Interviewer: The target is the ribonuclease P protein component from Sporocytophaga.

Target sequence: MKATLPSEERLKSIKFIEELFKRGSSYFLHPFKIVYLADKKDNRVPPKILVSVPKKSFKRAVDRNLLKRRIKEAYRKNKSGIFSSPDIVMPSHLAIIYIGKDKLDFDTIEKKLILILNRLKST

Starting binder: DDEELDDLINNLLLAGVFFVEAREKSDSSAAKENAERTEVEAKEIISLLSPKNAKIFKRLASDVEKVAGGSIEAIKNALKKFFSSLEELVRQ

A model of the two together, with the target as the first chain:
């Protein structure tokens, strides 16, 4: 059995892209852009996340994977603190896109990720 | 390989979404940037596909290119159709 279509984490279903165009929200805070669907269903279900580092910005896979690892680690470390706040509307889907052109260190990535994810508060 | 293809497809999807967003905001610089991102991602996707599927992908991409200068609604519809067809193509 081959998995030619990836898991539920793929943002490619016709229904999902339609929802993004209809009611998707985005926010920019360098070096990140986020795109999300704020569902008001079960807040106990964590968001399905996607971390994207565009190939145009970083030609080498090792650089993209380094940035993805830093972003995923910063997210994992901080998600419970951010999403336990009563002011946060829990997204069902959250895409985190690295739009910066420099390989920022972990501390900077962590600080900026926390800041942009706090945008989900009271929106 | 499947993970790399998925990453490229996700990057392409997001570049398309941001292209539409740029057009909605009349931000020609952002639109150009995201069009360039789609070109880079598409080229790499093509390199990972069989010759048969690469031909199909190129036809699908050409259909989107034909409407890229048109109305925002036409672009959205073309992108939805493109990604629906791409999902079927990679599923087999």
């Amino acid at each position: 059995m081959k998995a030619t279509l990836p898991s539920e984490e793929r943002l490619k279903s016709i229904k999902f892209i339609e929802e993004l165009f209809k009611r998707g929200s985005s926010y920019f805070l360098h070096p990140f852009k986020i795109v999300y669907l704020a569902d008001k269903k079960d807040n106990r279900v964590p968001p399905k996340i996607l971390v994207s580092v565009p190939k145009k910005s970083f030609k080498r896979a090792v650089d993209r994977n380094l940035l993805k690892r830093r972003i995923k680690e910063a997210y994992r470390k901080n998600k419970s603190g951010i999403f336990s706040s009563p002011d946060i509307v829990m997204p069902s889907h959250l895409a985190i896109i690295y739009i910066g052109k420099d390989k920022l260190d972990f501390d900077t990535i962590e600080k900026k990720l926390i800041l942009i994810l706090n945008r989900l508060k009271s929106t | 390989d499947d993970e790399e293809l998925d990453d490229l497809i996700n990057n392409l999807l997001l570049a398309g979404v941001f292209f539409v967003e740029a057009r909605e905001k009349s931000d020609s610089s952002a639109a150009k940037e995201n069009a360039e991102r789609t070109e880079v991602e598409a080229k790499e996707i093509i390199s990972l596909l069989s010759p048969k599927n690469a031909k199909i992908f190129k036809r699908l991409a050409s259909d989107v290119e034909k409407v890229a200068g048109g109305s925002i609604e036409a672009i959205k519809n073309a992108l939805k159709k493109f990604f629906s067809s791409l999902e079927e193509l990679v599923r087999q």

Designer: All structures and outcomes here are computed predictions, not measurements.

Interviewer: What does the first step, D2E/R91K, do?

Designer: Binder Asp2 and Arg91 graze target Ala3 and Leu5, respectively. Predicted affinity holds level, so the start remains the reference, the best design so far. Neither replacement makes a lasting contact.

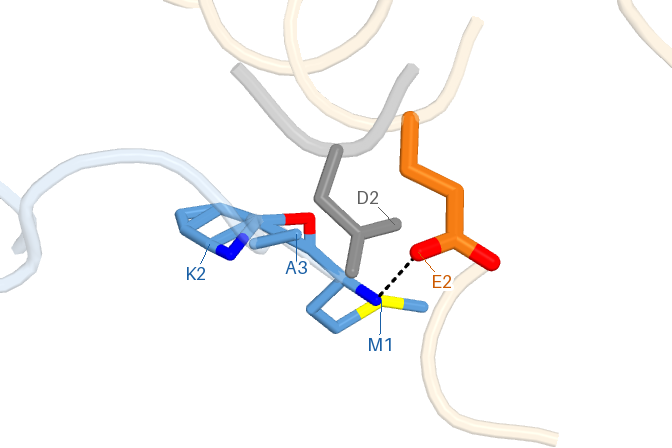
D2E near target Met1, Lys2 and Ala3, with the old side chain gray, the new orange and target residues blue. Only one of the repeated predictions is pictured each time, with dashes for its possible hydrogen bonds; the text goes by what most predictions agree on, which may be fewer bonds.

Interviewer: And F18Y/Q92H?

Designer: Phe18, in binder helix 1, rests against target Lys33, Val35 and Ile97; Gln92 has no regular partner. Predicted affinity falls sharply. The binder cannot be placed reliably, perhaps because the added hydroxyl fits poorly, though neither change is isolated.

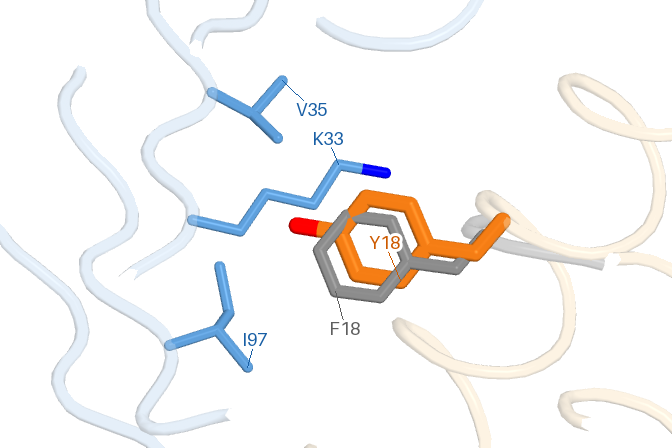
F18Y beside target Lys33, Val35 and Ile97.

Interviewer: What about E36M/E41G in helix 2?

Designer: Glu36 forms a salt bridge with target Lys56, and Glu41 hydrogen-bonds to the backbone of target Lys55. Predicted affinity decreases greatly. No dependable pose emerges; these lysines may need acidic partners, and glycine can weaken a helix.

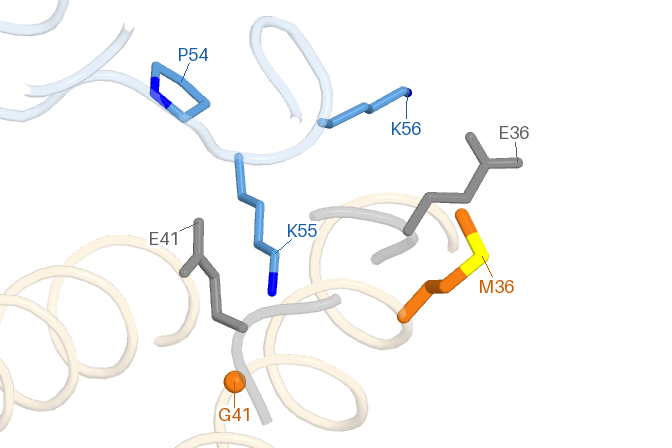
E36M/E41G near target Pro54, Lys55 and Lys56.

Interviewer: How does D2V/L14F fare?

Designer: Asp2 brushes target Ala3, while Leu14, in helix 1, meets Leu50 and Ile97 on the target's strands. Predicted affinity is essentially unchanged. Val2 is disengaged, and Phe14 adds target Phe16 and Ala95, suggesting this hydrophobic patch tolerates extra bulk without rewarding it.

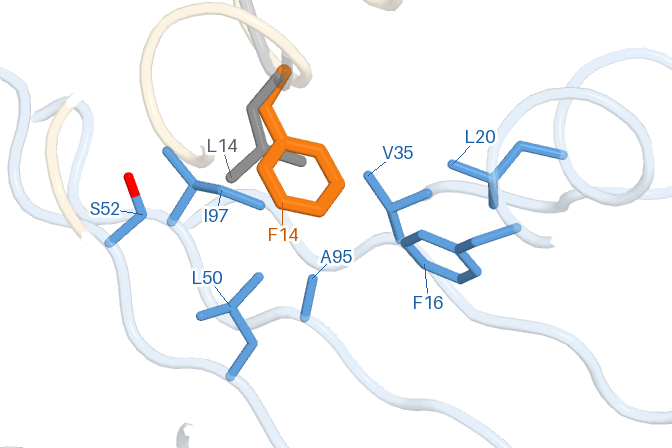
L14F among target Phe16, Leu50, Ala95 and Ile97.

Interviewer: And L8Y/S84I?

Designer: Leu8 skims target Lys55, and Ser84, in helix 4, touches target Ile14. Predicted affinity stays put. Ile84 keeps that contact, and Tyr8 hydrogen-bonds to target Arg64, but binder Glu4 loses its bridge there, possibly an even trade.

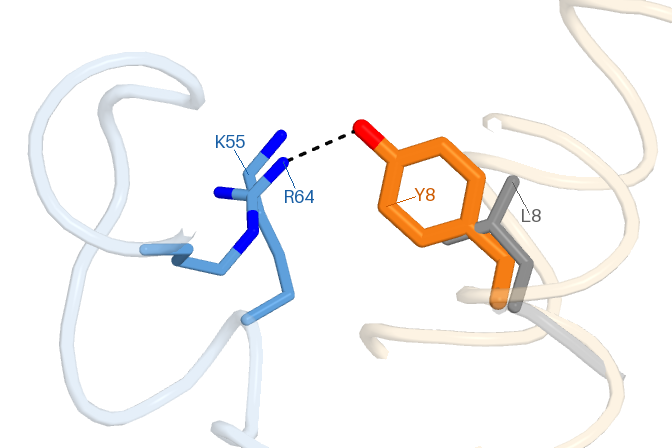
L8Y near target Lys55 and Arg64.

Interviewer: What happens with E4P/D7A?

Designer: These helix 1 acids pair with target Arg64 and Lys68. Predicted affinity hardly moves. Both bridges disappear and the binder shifts, but its Asp1 now pairs with target Lys72, which may compensate.

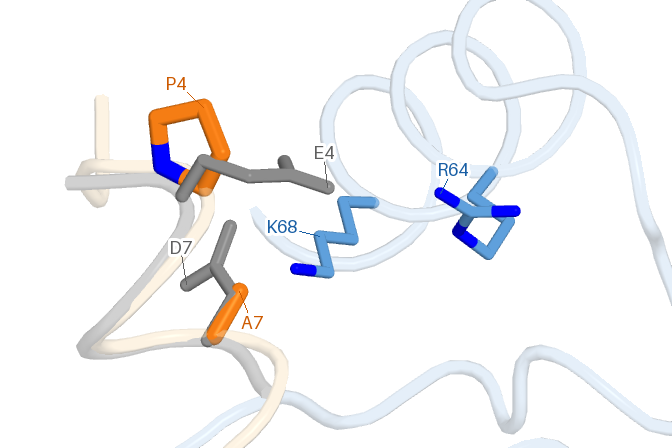
E4P/D7A beside target Arg64 and Lys68.

Interviewer: And E4H/E41A?

Designer: Glu4 pairs with target Arg64, and Glu41 bonds to the target's Lys55 backbone. Predicted affinity falls. Both contacts vanish, the pose moves, and binder Asn11 loses its bond to target Val53. Since replacing Glu4 is tolerated in the previous step, E41A is the likelier cause.

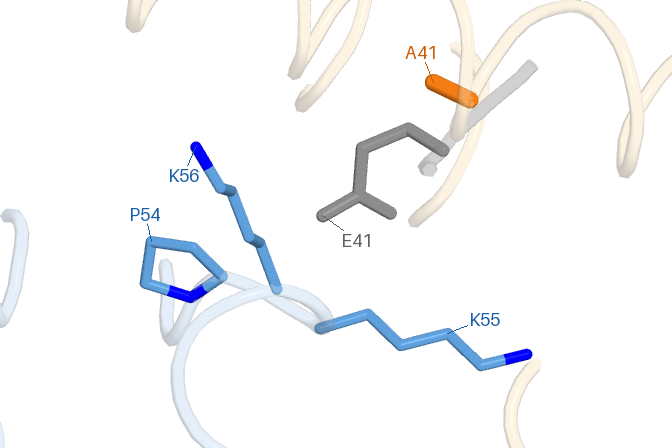
E41A near target Pro54, Lys55 and Lys56.

Interviewer: What about D6E/V90A?

Designer: Asp6 touches target Pro6 and bridges to target Arg10; Val90 has no consistent contact. Predicted affinity is about the same. Glu6 keeps the bridge, so either acid seems adequate.

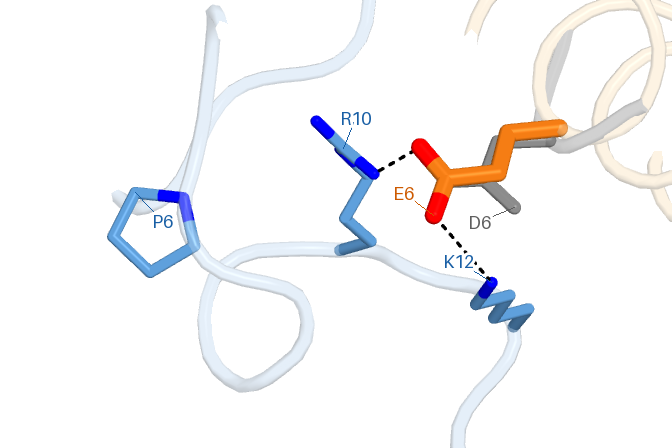
D6E beside target Pro6, Arg10 and Lys12.

Interviewer: And D2E/F18N?

Designer: Asp2 grazes target Ala3, and Phe18 covers target Lys33, Val35 and Ile97. Predicted affinity rises sharply, making this the reference. Asn18 hydrogen-bonds to that lysine, while Glu2 finds no stable partner. D2E brings no gain in the first step, so the small polar residue at 18 is the likelier contributor, although never tested alone.

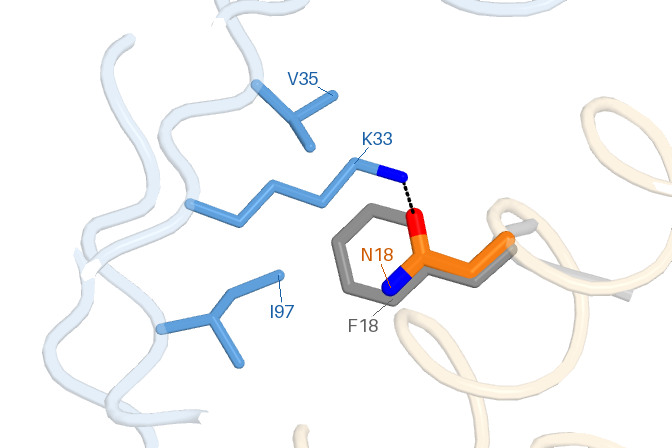
F18N beside target Lys33, Val35 and Ile97.

Interviewer: What does N53H/A61M do in helix 3?

Designer: Neither original residue holds on to the target. Predicted affinity remains level. The replacements make no lasting contact either, which probably explains it.

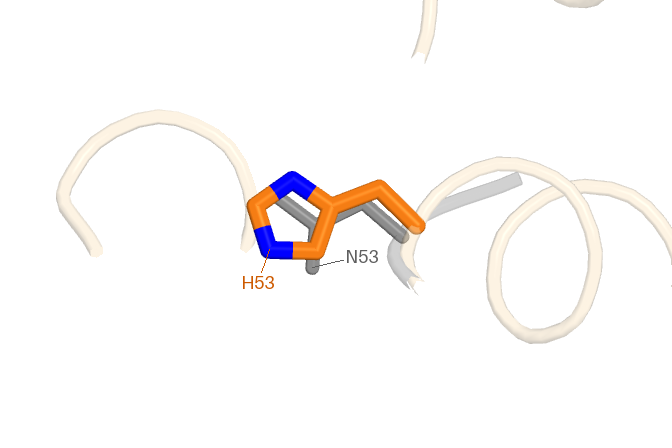
N53H, with no target residue near enough to draw.

Interviewer: And E4D/E41D?

Designer: Glu4 now only brushes target Arg64, while Glu41 still bonds to the target's Lys55 backbone. There is little change in predicted affinity. Asp4 disengages and Asp41 merely skims the lysine, so charge at 41 may matter more than the hydrogen bond.

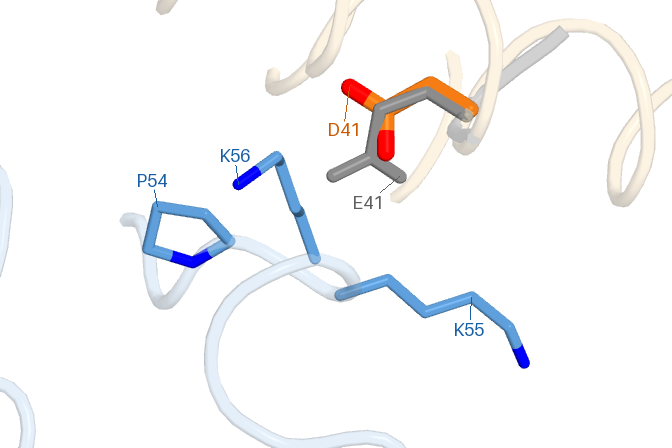
E41D near target Pro54, Lys55 and Lys56.

Interviewer: How about L14R/E87K?

Designer: Leu14 nestles against target Leu50, Ala95 and Ile97; Glu87, in helix 4, touches target Ile14. Predicted affinity decreases steeply. In a shifted pose, Arg14 retains only Ile97, while Lys87 bridges to target Glu18. Putting a charge into the hydrophobic patch is plausibly the cost.

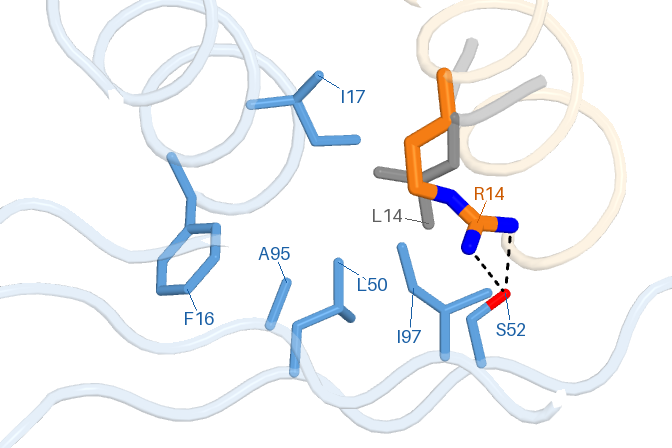
L14R among target Leu50, Ala95 and Ile97.

Interviewer: And F19H/E87K?

Designer: Phe19 has no regular target partner, and Glu87 touches target Ile14. Predicted affinity increases, and both changes enter the reference. His19 stays unengaged, while Lys87 lies against target Leu11 and Ile14 and bridges to target Glu18. Binder Glu2 also gains contacts with target Ala3 and Thr4. The new charge pair may help, though His19 could contribute, and the previous loss now points to L14R.

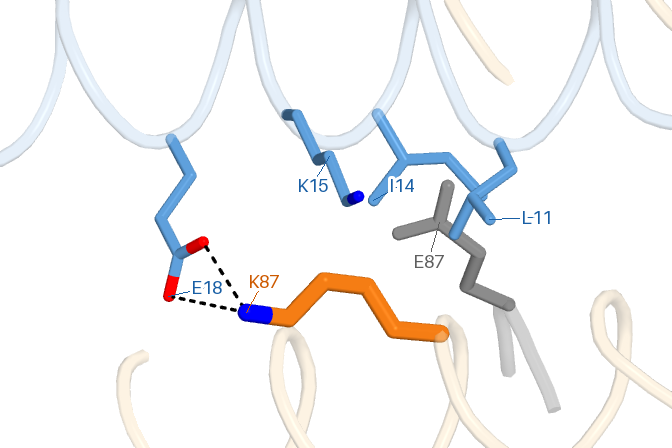
E87K near target Leu11, Ile14 and Glu18, with the old binder overlaid on the new pose.

Interviewer: What comes of L8R/L49F?

Designer: Leu8 leans on target Lys55, and Leu49, in a loop, on target Leu5. Predicted affinity falls a long way. Neither replacement keeps contact, the binder moves, and its Glu2 releases target Ala3 and Thr4. Arginine may be repelled by the lysine, or phenylalanine may fit badly.

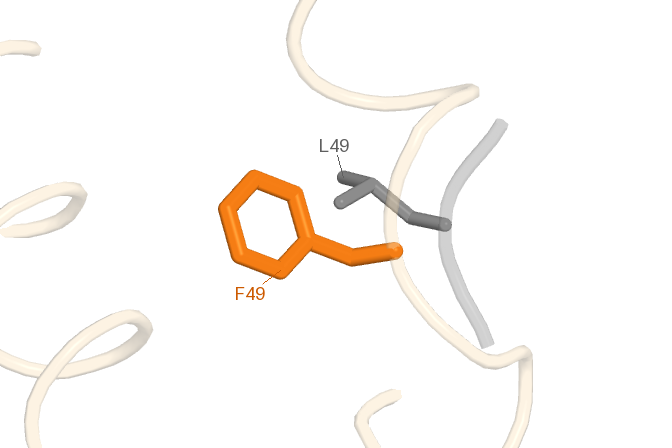
L49F, with the old binder overlaid on the new pose and no target residue near enough to draw.

Interviewer: And V20I/L49I?

Designer: Val20 sits against target Phe21, and Leu49 against target Leu5. Predicted affinity decreases sharply. Ile20 only grazes target Leu20 and Gly24, Ile49 loses contact, and Glu2 again lets go. Shape apparently matters beyond hydrophobicity, though either change could be responsible.

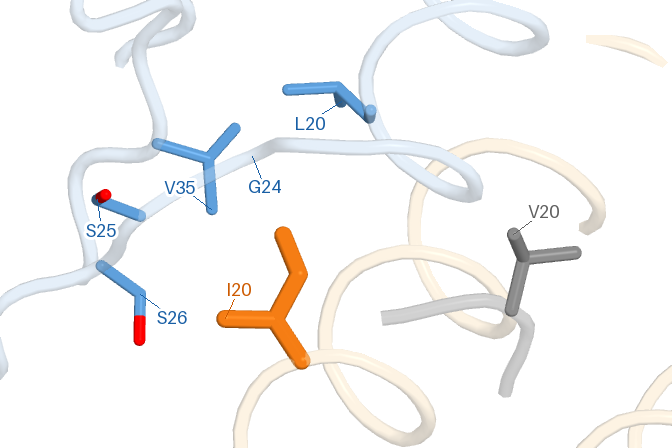
V20I near target Leu20 and Gly24, with the old binder overlaid on the new pose.

Interviewer: What about K87R/L89A?

Designer: Lys87 contacts target Leu11, Ile14 and Glu18; Leu89 meets target Leu5. There is a large fall in predicted affinity. Arg87 preserves those contacts, but Ala89 hardly reaches Leu5, and binder Asn10 loses its bond to target Ser13. Lost leucine packing seems the likelier cause.

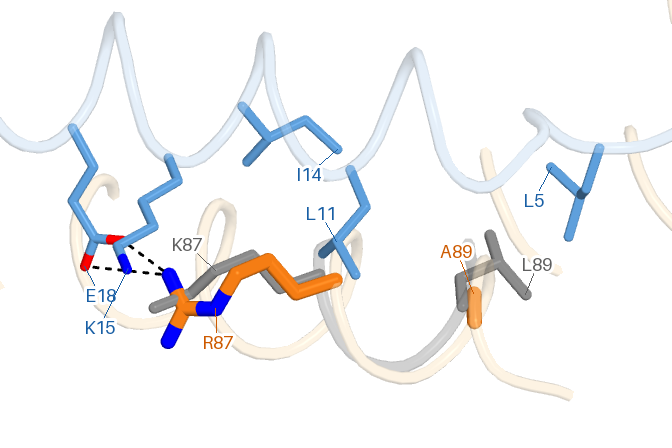
K87R/L89A beside target Leu5, Leu11, Ile14 and Glu18.

Interviewer: And S47H/K80R?

Designer: Ser47 bonds through its backbone to target Lys2, and Lys80 brushes target Phe21. Predicted affinity holds steady. His47 keeps the bond, and Arg80 settles against the ring. Binder Glu44 gains a bridge to target Lys55 while Asn18 loses its hydrogen bond, so the effects may cancel.

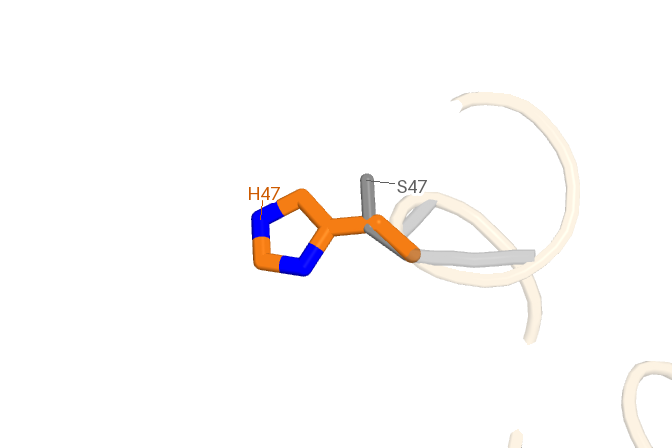
S47H, with no target residue near enough to draw.

Interviewer: How does L14A/E41I fare?

Designer: Leu14 contacts target Ile17, Ala95 and Ile97, and Glu41 holds target Lys55. Predicted affinity falls steeply. There is no trustworthy pose to inspect, but losing both hydrophobic bulk and an acid plausibly weakens both sites.

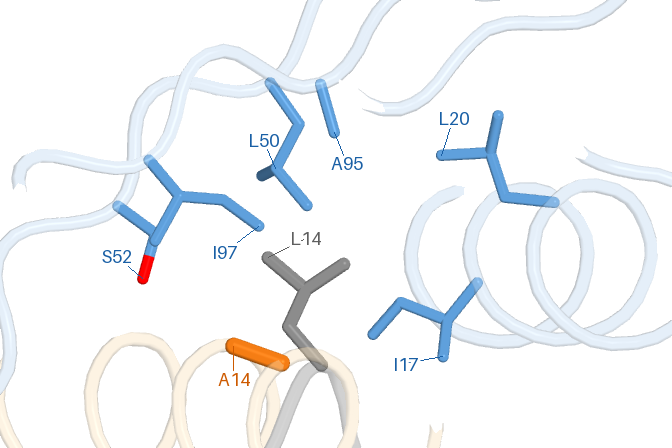
L14A among target Ile17, Leu50, Ala95 and Ile97.

Interviewer: And D6P/F83Y?

Designer: Asp6 bridges to target Arg10; Phe83, in helix 4, lies across target Ile14, Ile17, Glu18 and Phe21. Predicted affinity decreases. Pro6 touches the arginine without pairing, and Tyr83 loses both isoleucines. Proline may disturb helix 1, or the hydroxyl may suit this oily surface poorly.

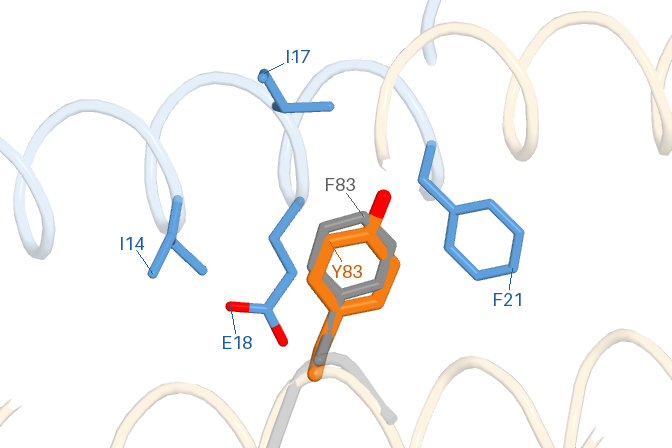
F83Y beside target Ile14, Ile17, Glu18 and Phe21.

Interviewer: Which design is best overall?

Designer: The one carrying D2E/F18N/F19H/E87K, with predicted affinity far above the start and a confidently modelled interface.

Final sequence: DEEELDDLINNLLLAGVNHVEAREKSDSSAAKENAERTEVEAKEIISLLSPKNAKIFKRLASDVEKVAGGSIEAIKNALKKFFSSLKELVRQ

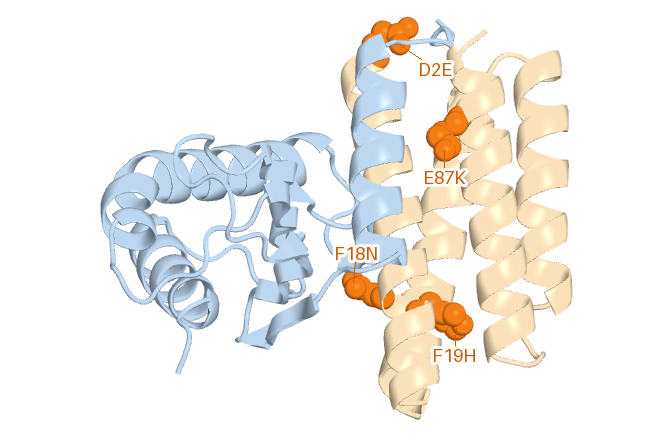
The final complex, with the target pale blue, the binder pale orange and changed side chains as orange spheres.

Interviewer: What does this target want from a binder?

Designer: The changes come in pairs, so individual preferences are inferences. The predictions favor a hydrophobic center: leucine or phenylalanine at binder position 14 against the target's strands, Val20 and Phe83 against the helix bearing target Phe21, and Leu49 and Leu89 against target Leu5.

Around that center, they favor polar partners: asparagine at 18 for target Lys33, lysine at 87 for target Glu18, and acids at 6 and 41 for target Arg10 and Lys55. They argue against a charged or tiny residue at 14, tyrosine at 18 or 83, an uncharged residue at 41, and reshaping the leucines at 49 and 89.